The target was a pentapeptide repeat-containing protein from an unclassified Microcoleus.

Target sequence: MANERHLAVLKEGTAGWNAWRLESPPNCPDLRKALLHQMNLEGANLNCADLREANLFCANLAGANLAGANLVAADLRKANLAGANLAGANLLSVDLREANLAGANLVAANLRIAYLRGSDMQGADLRTANLLGVDMAKVNLSGADLRGAALKTTNLLGANLQQTKLGDANPEGITPQLG

Starting binder sequence: MKYETEVIPFGDKGEFIVRVVVIDDDGEKVDTIHILNDEDGEVKFFDFKNDQIYELKDASDDLKKIYEEAKAEQ

Structure prediction before any mutation:
């Protein structure tokens, strides 16, 4: 369960949260199973936060720092993550259906068995991300960078791959759609 | 019904997810279910076709068996 103090500070607003993060000793906030749906978390410093099983449905996380955050099994459906930093985040089994990830940094993120159906990942940086078993049906990947990403068993039916960088990424068992 | 399963350990407190692909008698994938065993030992079933989350007591007998076999391997 979330730490009540951490959750209370976050719910009072991102400016206060970010100030608190700068003044406290380095730590990883405990926000497990937090009810954060529809909240405005734009620009929040959630670096290394434990957000496992958090409800972030329709939350605004645009430009948030989620680098190294633990988001295993979190609900991020329809969340706004445009330009968010998710580098190295653990997104195992996360639900990102219909989320906005345009321009997000997902370098080295673990997206294994995540659900991304219908999301917008235009221009996202997915270099070296683990996408094994991901449902990416109808995802907008135009201009995204997938060099070094693991794509085995990924569902790309109906995905937009225009100007997508694949490099040596190997999408075995799939047929990318080029738009 | 056939089931293809993969057990994915994570964390350092015995957490795991079982990915279950449900395959009908015609060989078609008809559902994917994730079984989460979290650090507190709480068990959740995420049924993505039906957009449902439920607990062990509400799971089918087949899914309970899959979970118990995965748990025994941990």
């Amino acid at each position: 369960m979330a730490n009540e103090r951490h959750l209370a500070v976050l719910k009072e607003g991102t400016a206060g949260w970010n100030a608190w993060r700068l003044e406290s000793p380095p730590n990883c906030p405990d926000l497990r199973k937090a009810l954060l749906h529809q909240m405005n978390l734009e620009g929040a410093n959630l670096n290394c936060a434990d957000l496992r099983e958090a409800n972030l449905f329709c939350a605004n996380l645009a430009g948030a720092n989620l680098a190294g955050a633990n988001l295993v099994a979190a609900d991020l459906r329809k969340a706004n993550l445009a330009g968010a930093n998710l580098a190295g985040a653990n997104l195992l089994s996360v639900d990102l259906r219909e989320a906005n990830l345009a321009g997000a940094n997902l370098v080295a993120a673990n997206l294994r068995i995540a659900y991304l159906r219908g999301s917008d990942m235009q221009g996202a940086d997915l270099r070296t991300a683990n996408l094994l078993g991901v449902d990416m049906a109808k995802v907008n990947l135009s201009g995204a960078d997938l060099r070094g990403a693991a794509l085995k068993t990924t569902n790309l039916l109906g995905a937009n791959l225009q100007q997508t960088k694949l490099g040596d990424a190997n999408p075995e068992g799939i047929t990318p759609q080029l738009g | 019904m056939k089931y293809e399963t993969e057990v994915i350990p994570f964390g350092d407190k015995g957490e795991f997810i079982v990915r279950v692909v449900v395959i009908d008698d015609d060989g078609e994938k008809v559902d994917t279910i994730h079984i989460l065993n979290d650090e507190d030992g709480e068990v959740k079933f995420f049924d993505f076709k039906n957009d449902q989350i439920y607990e062990l007591k509400d799971a089918s007998d087949d899914l309970k068996k899959i979970y118990e076999e995965a748990k025994a391997e941990q």

All structures and binding effects described here were predicted computationally, not measured in the laboratory.

## Mutant 1: positions 36 and 51

With the starting design as the template, the binder mutations L36->N and D51->G made predicted binding much weaker. L36, on the third strand, had rested against target E53, while D51, on the fifth, had formed salt bridges with target R77 and R97. Asparagine is less suited to nonpolar packing and glycine cannot pair with arginine, so either could have been responsible. The mutant could not be docked reliably.

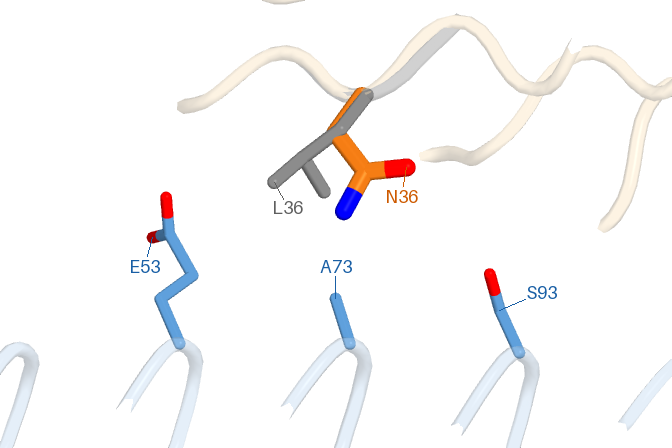
L36->N is overlaid on the template's pose near target E53, A73 and S93, with the old side chain gray, the new one orange and target residues blue. These views use one predicted model apiece and draw its polar contacts as dashes; some don't hold up in repeat predictions, and the text doesn't count them.

## Mutant 2: positions 36, 39, 42 and 48

The combination L36->F, E39->L, E42->I and F48->H was far inferior by the score, and its placement was uncertain. In the template, loop residue E39 paired with target R32 and R52, E42 with target K33, and F48 lay against target Y115. Replacing both glutamates with hydrocarbon probably left that basic patch poorly matched, although the other mutations may have contributed.

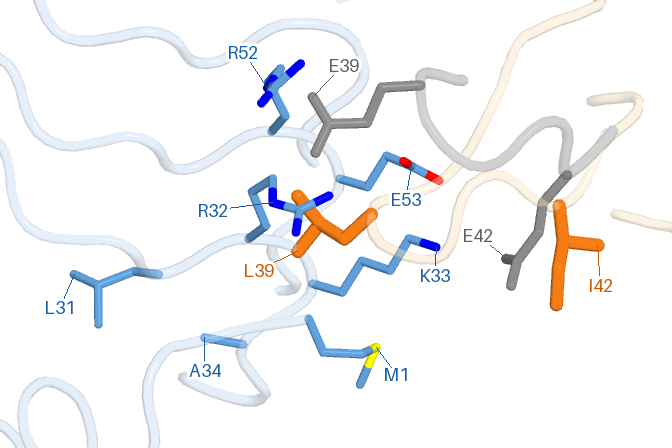
E39->L and E42->I are overlaid on the template's pose beside target R32, K33, R52 and E53.

## Mutant 3: positions 8, 36, 39 and 48

A mutant carrying I8->Q, L36->F, E39->M and F48->Q was expected to be a much weaker binder. I8, on the first strand, had nestled among target L92, R112 and I113. The glutamines made nonpolar contact sites polar, while methionine removed the charge facing target R32 and R52. Without a dependable pose, these possible costs could not be separated.

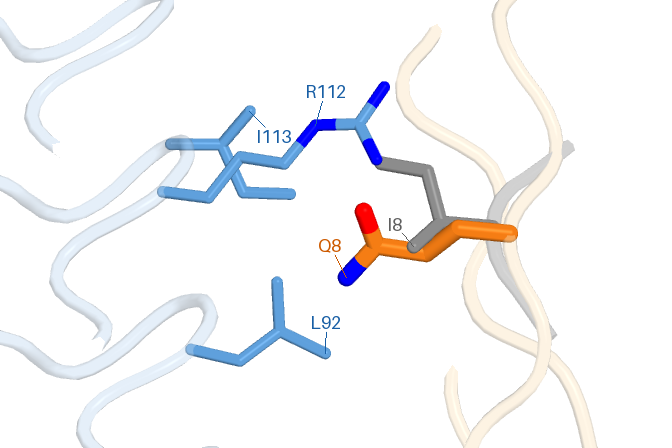
I8->Q is superimposed on the template's pose among target L92, R112 and I113.

## Mutant 4: positions 38, 39 and 42

Predicted binding was much weaker after D38->N, E39->S and E42->R, and no convincing complex emerged. All three original residues had formed salt bridges with the target, D38 and E42 with K33, and E39 with R32 and R52. Neutralizing two and reversing the third plausibly turned attraction into repulsion.

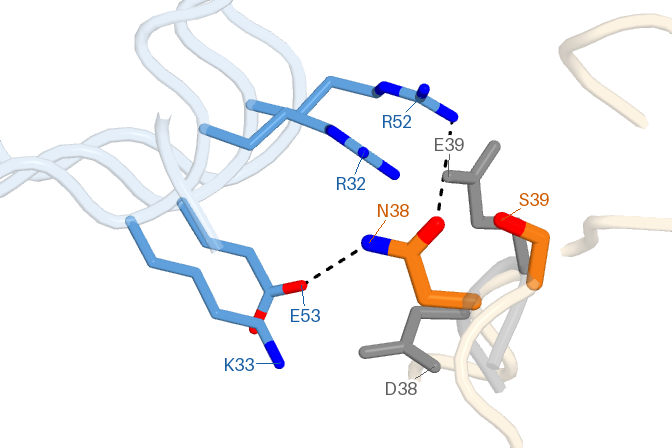
D38->N and E39->S are shown with target R32, K33, R52 and E53.

## Mutant 5: positions 15 and 48

Together, E15->Y and F48->Y were far inferior by the score. Y48 still touched target Y115, as phenylalanine had, whereas Y15 merely leaned against target R52, where glutamate had formed a salt bridge. The lost charge pair was the more visible explanation, but a cost from the new hydroxyl at position 48 could not be excluded.

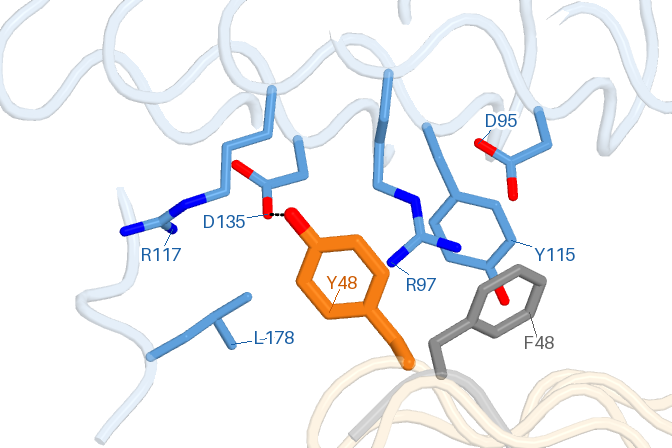
F48->Y is shown near target D95, R97 and Y115.

## Mutant 6: positions 10, 36, 39 and 42

Introducing F10->V, L36->M, E39->R and E42->D gave much weaker predicted binding and no trustworthy pose. Loop residue F10 had covered target V72 and L92, which the smaller valine might not reach. R39 also brought positive charge to a position that had faced target R32 and R52, a likely source of repulsion.

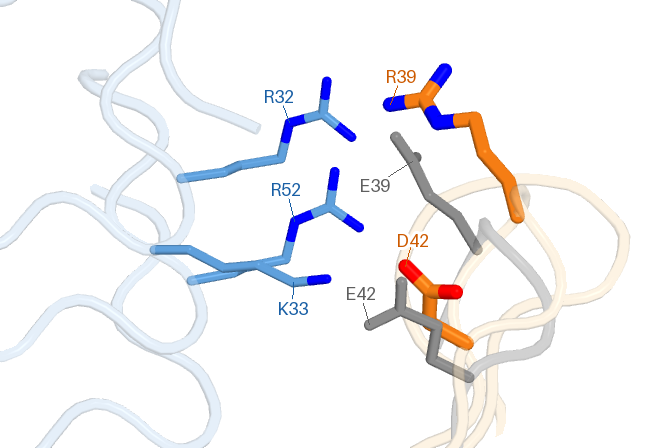
E39->R and E42->D appear beside target R32, K33 and R52.

## Mutant 7: positions 10, 46 and 48

With F10->Y, F46->K and F48->W, predicted binding was stronger, and this mutant became the template. Y10 preserved the contacts with target V72 and L92. On the fourth strand, F46 had only grazed target A73, but K46 formed a salt bridge with target D95, despite lying near the like-charged R97. W48 extended the loop's contact from target Y115 to D95 and R97 as well.

Elsewhere, binder T32 and L36 gained contacts with target Y115 and A73, respectively, while binder H34 lost its hydrogen bond to Y115. The new charge pair and broader ring offered a plausible explanation, though no mutation was tested alone.

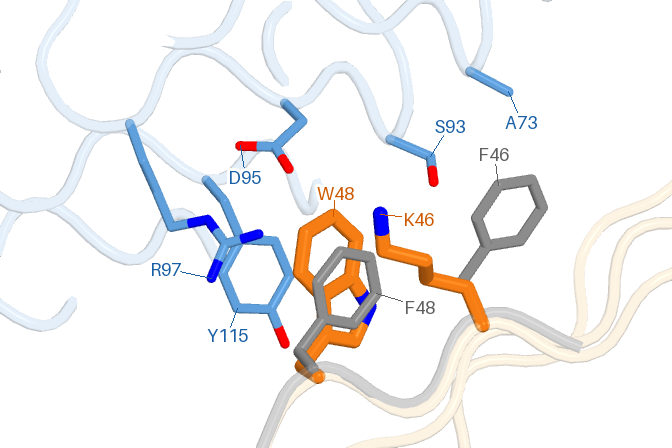
F48->W and F46->K are shown with target A73, S93, D95, R97 and Y115.

## Mutant 8: positions 6, 17, 19 and 39

The mutations E6->S, I17->F, R19->F and E39->F produced what was expected to be a weaker binder. On the second strand, F17 reached target V72, S93 and I113 in addition to L92, and F19 kept the contact with target I113. However, S6 lost the salt bridge to target R112, and F39 replaced those to target R32 and R52 with packing against R32, K33 and R52. Binder T32 and H34 also lost their packing against target Y115, and L36 against target A73. Added aromatic surface apparently did not repay these losses.

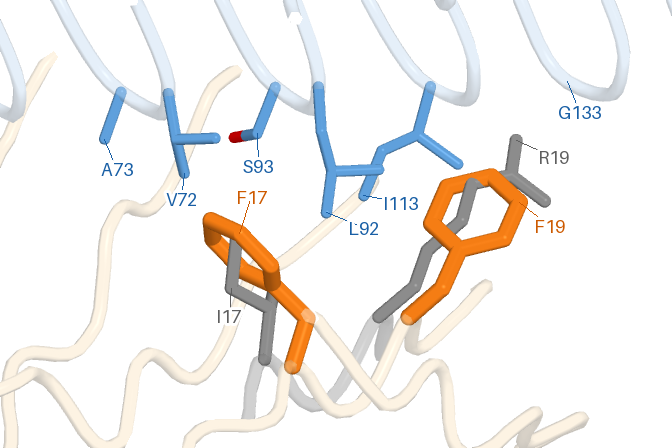
I17->F and R19->F are shown facing target V72, L92, S93 and I113.

## Mutant 9: positions 6 and 38

The pair E6->N and D38->N was superior by the score and was carried into the template. N6 only brushed target R112, giving up a salt bridge. D38 had paired with target K33 but sat near the negatively charged target E53; N38 instead hydrogen-bonded to E53. Relief of that repulsion may have outweighed the lost charge pairs, even though binder E42 now lay close to E53. D38->N had also appeared in mutant 4, but there E39 and E42 had been replaced too.

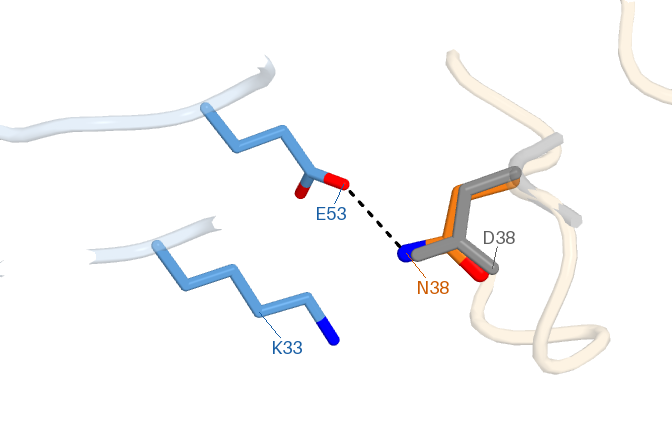
D38->N is shown with target K33 and E53.

## Mutant 10: positions 34, 39 and 46

Predicted binding became much weaker with H34->F, E39->Y and K46->Y, which left the complex poorly defined. H34, on the third strand, had hydrogen-bonded to target S93 and touched target I113 and Y115. Phenylalanine could not supply that bond, and the tyrosines removed the charges paired with target R32, R52 and D95. Any of these losses could have mattered.

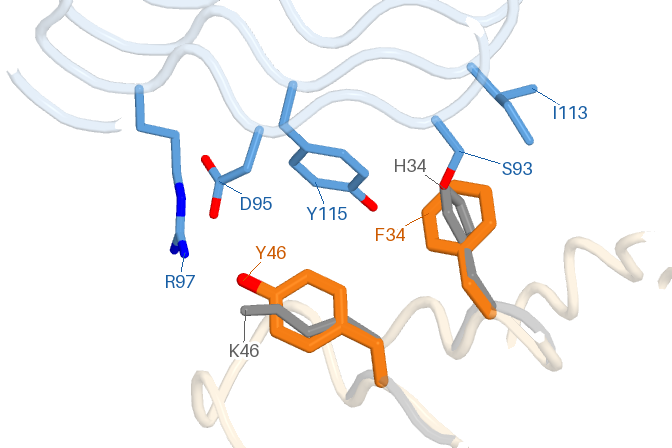
H34->F and K46->Y are overlaid on the template's pose near target S93, D95, R97, I113 and Y115.

## Mutant 11: positions 46 and 48

Restoring the starting residues through K46->F and W48->F was inferior by the score. F46 again made only marginal contact with target A73, losing the salt bridge to target D95. F48 still met target D95 and Y115, but engaged target R97 through a backbone hydrogen bond instead of packing. Because Y10 remained, the result supported K46 and W48 as a useful pair, without distinguishing between them.

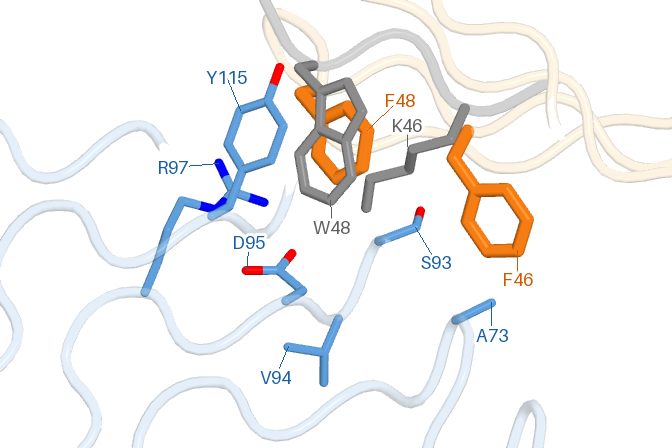
W48->F and K46->F are shown beside target A73, D95, R97 and Y115.

## Mutant 12: positions 19, 32 and 39

R19->I, T32->V and E39->D yielded a mutant expected to be a much weaker binder, with no reliable binding geometry. R19 had lain against target I113, and T32 in this template hydrogen-bonded to target Y115, which a valine side chain cannot do. Aspartate kept the charge at position 39 but may have been too short to span target R32 and R52.

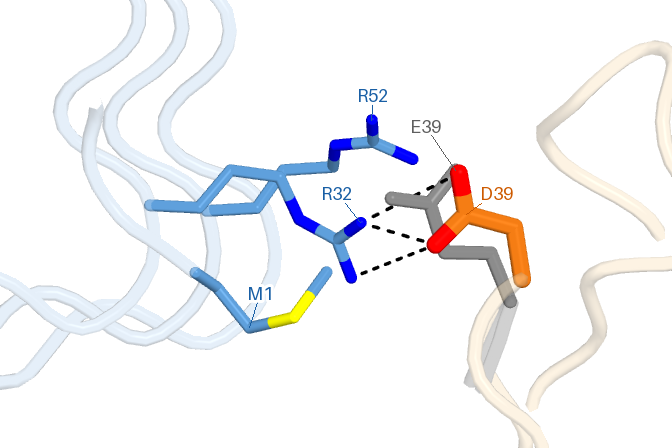
E39->D is shown near target M1, R32 and R52.

## Mutant 13: positions 8, 17, 46 and 48

The set I8->E, I17->W, K46->Q and W48->L ranked far inferior by the score and could not be placed with confidence. Glutamate put a charge where I8 had met target L92 and I113, and tryptophan may have crowded the site of I17 beside L92. The remaining mutations removed the charge facing target D95 and the ring covering target R97 and Y115.

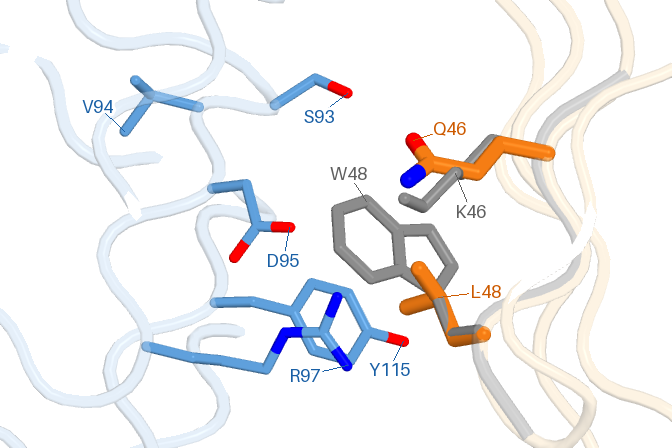
W48->L and K46->Q are superimposed on the template's pose near target D95, R97 and Y115.

## Mutant 14: positions 17, 19 and 42

After I17->V, R19->K and E42->D, predicted binding was much weaker. Each shorter side chain kept its target partner: V17 with L92, K19 with I113, and D42 with K33. Nearby, however, salt bridges disappeared between binder E39 and target R52, binder D40 and target K33, and binder K44 and target E53, and K44 approached the like-charged K33. These conservative mutations seemed to have disturbed the surrounding charge network.

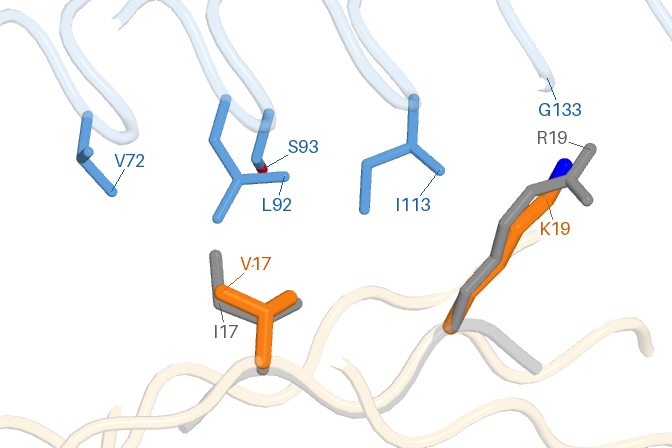
I17->V and R19->K are shown opposite target V72, L92, S93 and I113.

## Mutant 15: positions 6, 28, 29 and 68

With N6->E, E28->K, K29->E and E68->L, the mutant was expected to be a stronger binder and replaced the template. E6 recovered the salt bridge with target R112, which asparagine had scarcely reached. Loop positions 28 and 29 and helix position 68 had no persistent target contact before or after. The restored bridge was the simplest explanation, although indirect effects remained possible. It also suggested that the gain in mutant 9 had come from D38->N.

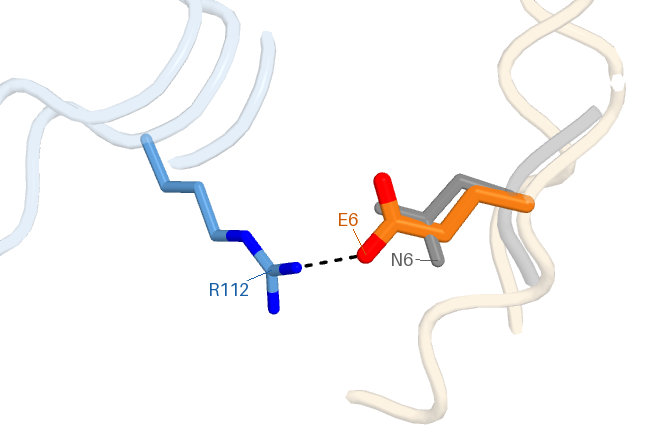
N6->E is shown beside target R112.

## The resulting design

Mutant 15 was the best design overall, far superior to the start by the score and with a confidently modelled interface. It retained F10->Y, E28->K, K29->E, D38->N, F46->K, F48->W and E68->L.

Final binder sequence: MKYETEVIPYGDKGEFIVRVVVIDDDGKEVDTIHILNNEDGEVKFKDWKNDQIYELKDASDDLKKIYLEAKAEQ

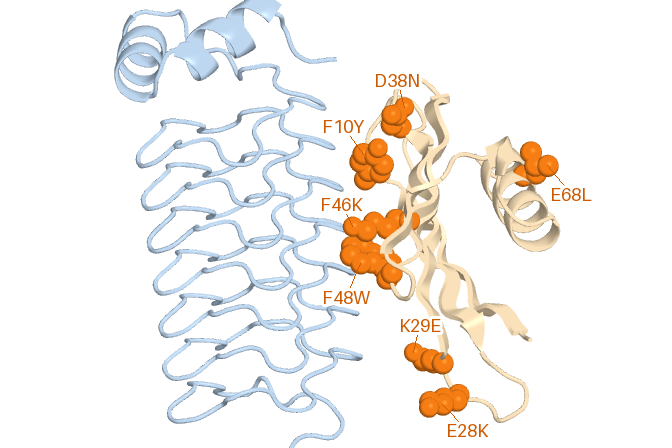
The final complex is shown with the target pale blue, the binder pale orange and side chains that differ from the start as orange spheres.

The predictions favored a binder that matched the target's charges locally. Acidic side chains met its basic residues: E6 at R112, E15 at R52, E39 at R32 and R52, D40 and E42 at K33, and D51 at R97. Binder K44 and K46 answered target E53 and D95, while neutral N38 suited the site between target K33 and E53.

The target surface formed by V72, L92 and I113 favored nonpolar contact, supplied by binder I8, Y10, I17 and the R19 side chain. Binder L36 lay against target E53 and A73, H34 provided a hydrogen bond to target S93, and the broad ring of W48 covered target D95, R97 and Y115.

The predictions disfavored trading salt bridges for bulk, making nonpolar contact sites polar, and shortening side chains around the charge network. Every mutant that replaced E39 had weaker predicted binding, but it was never mutated alone, so this preference, like most here, was inferred from mutations made in combination.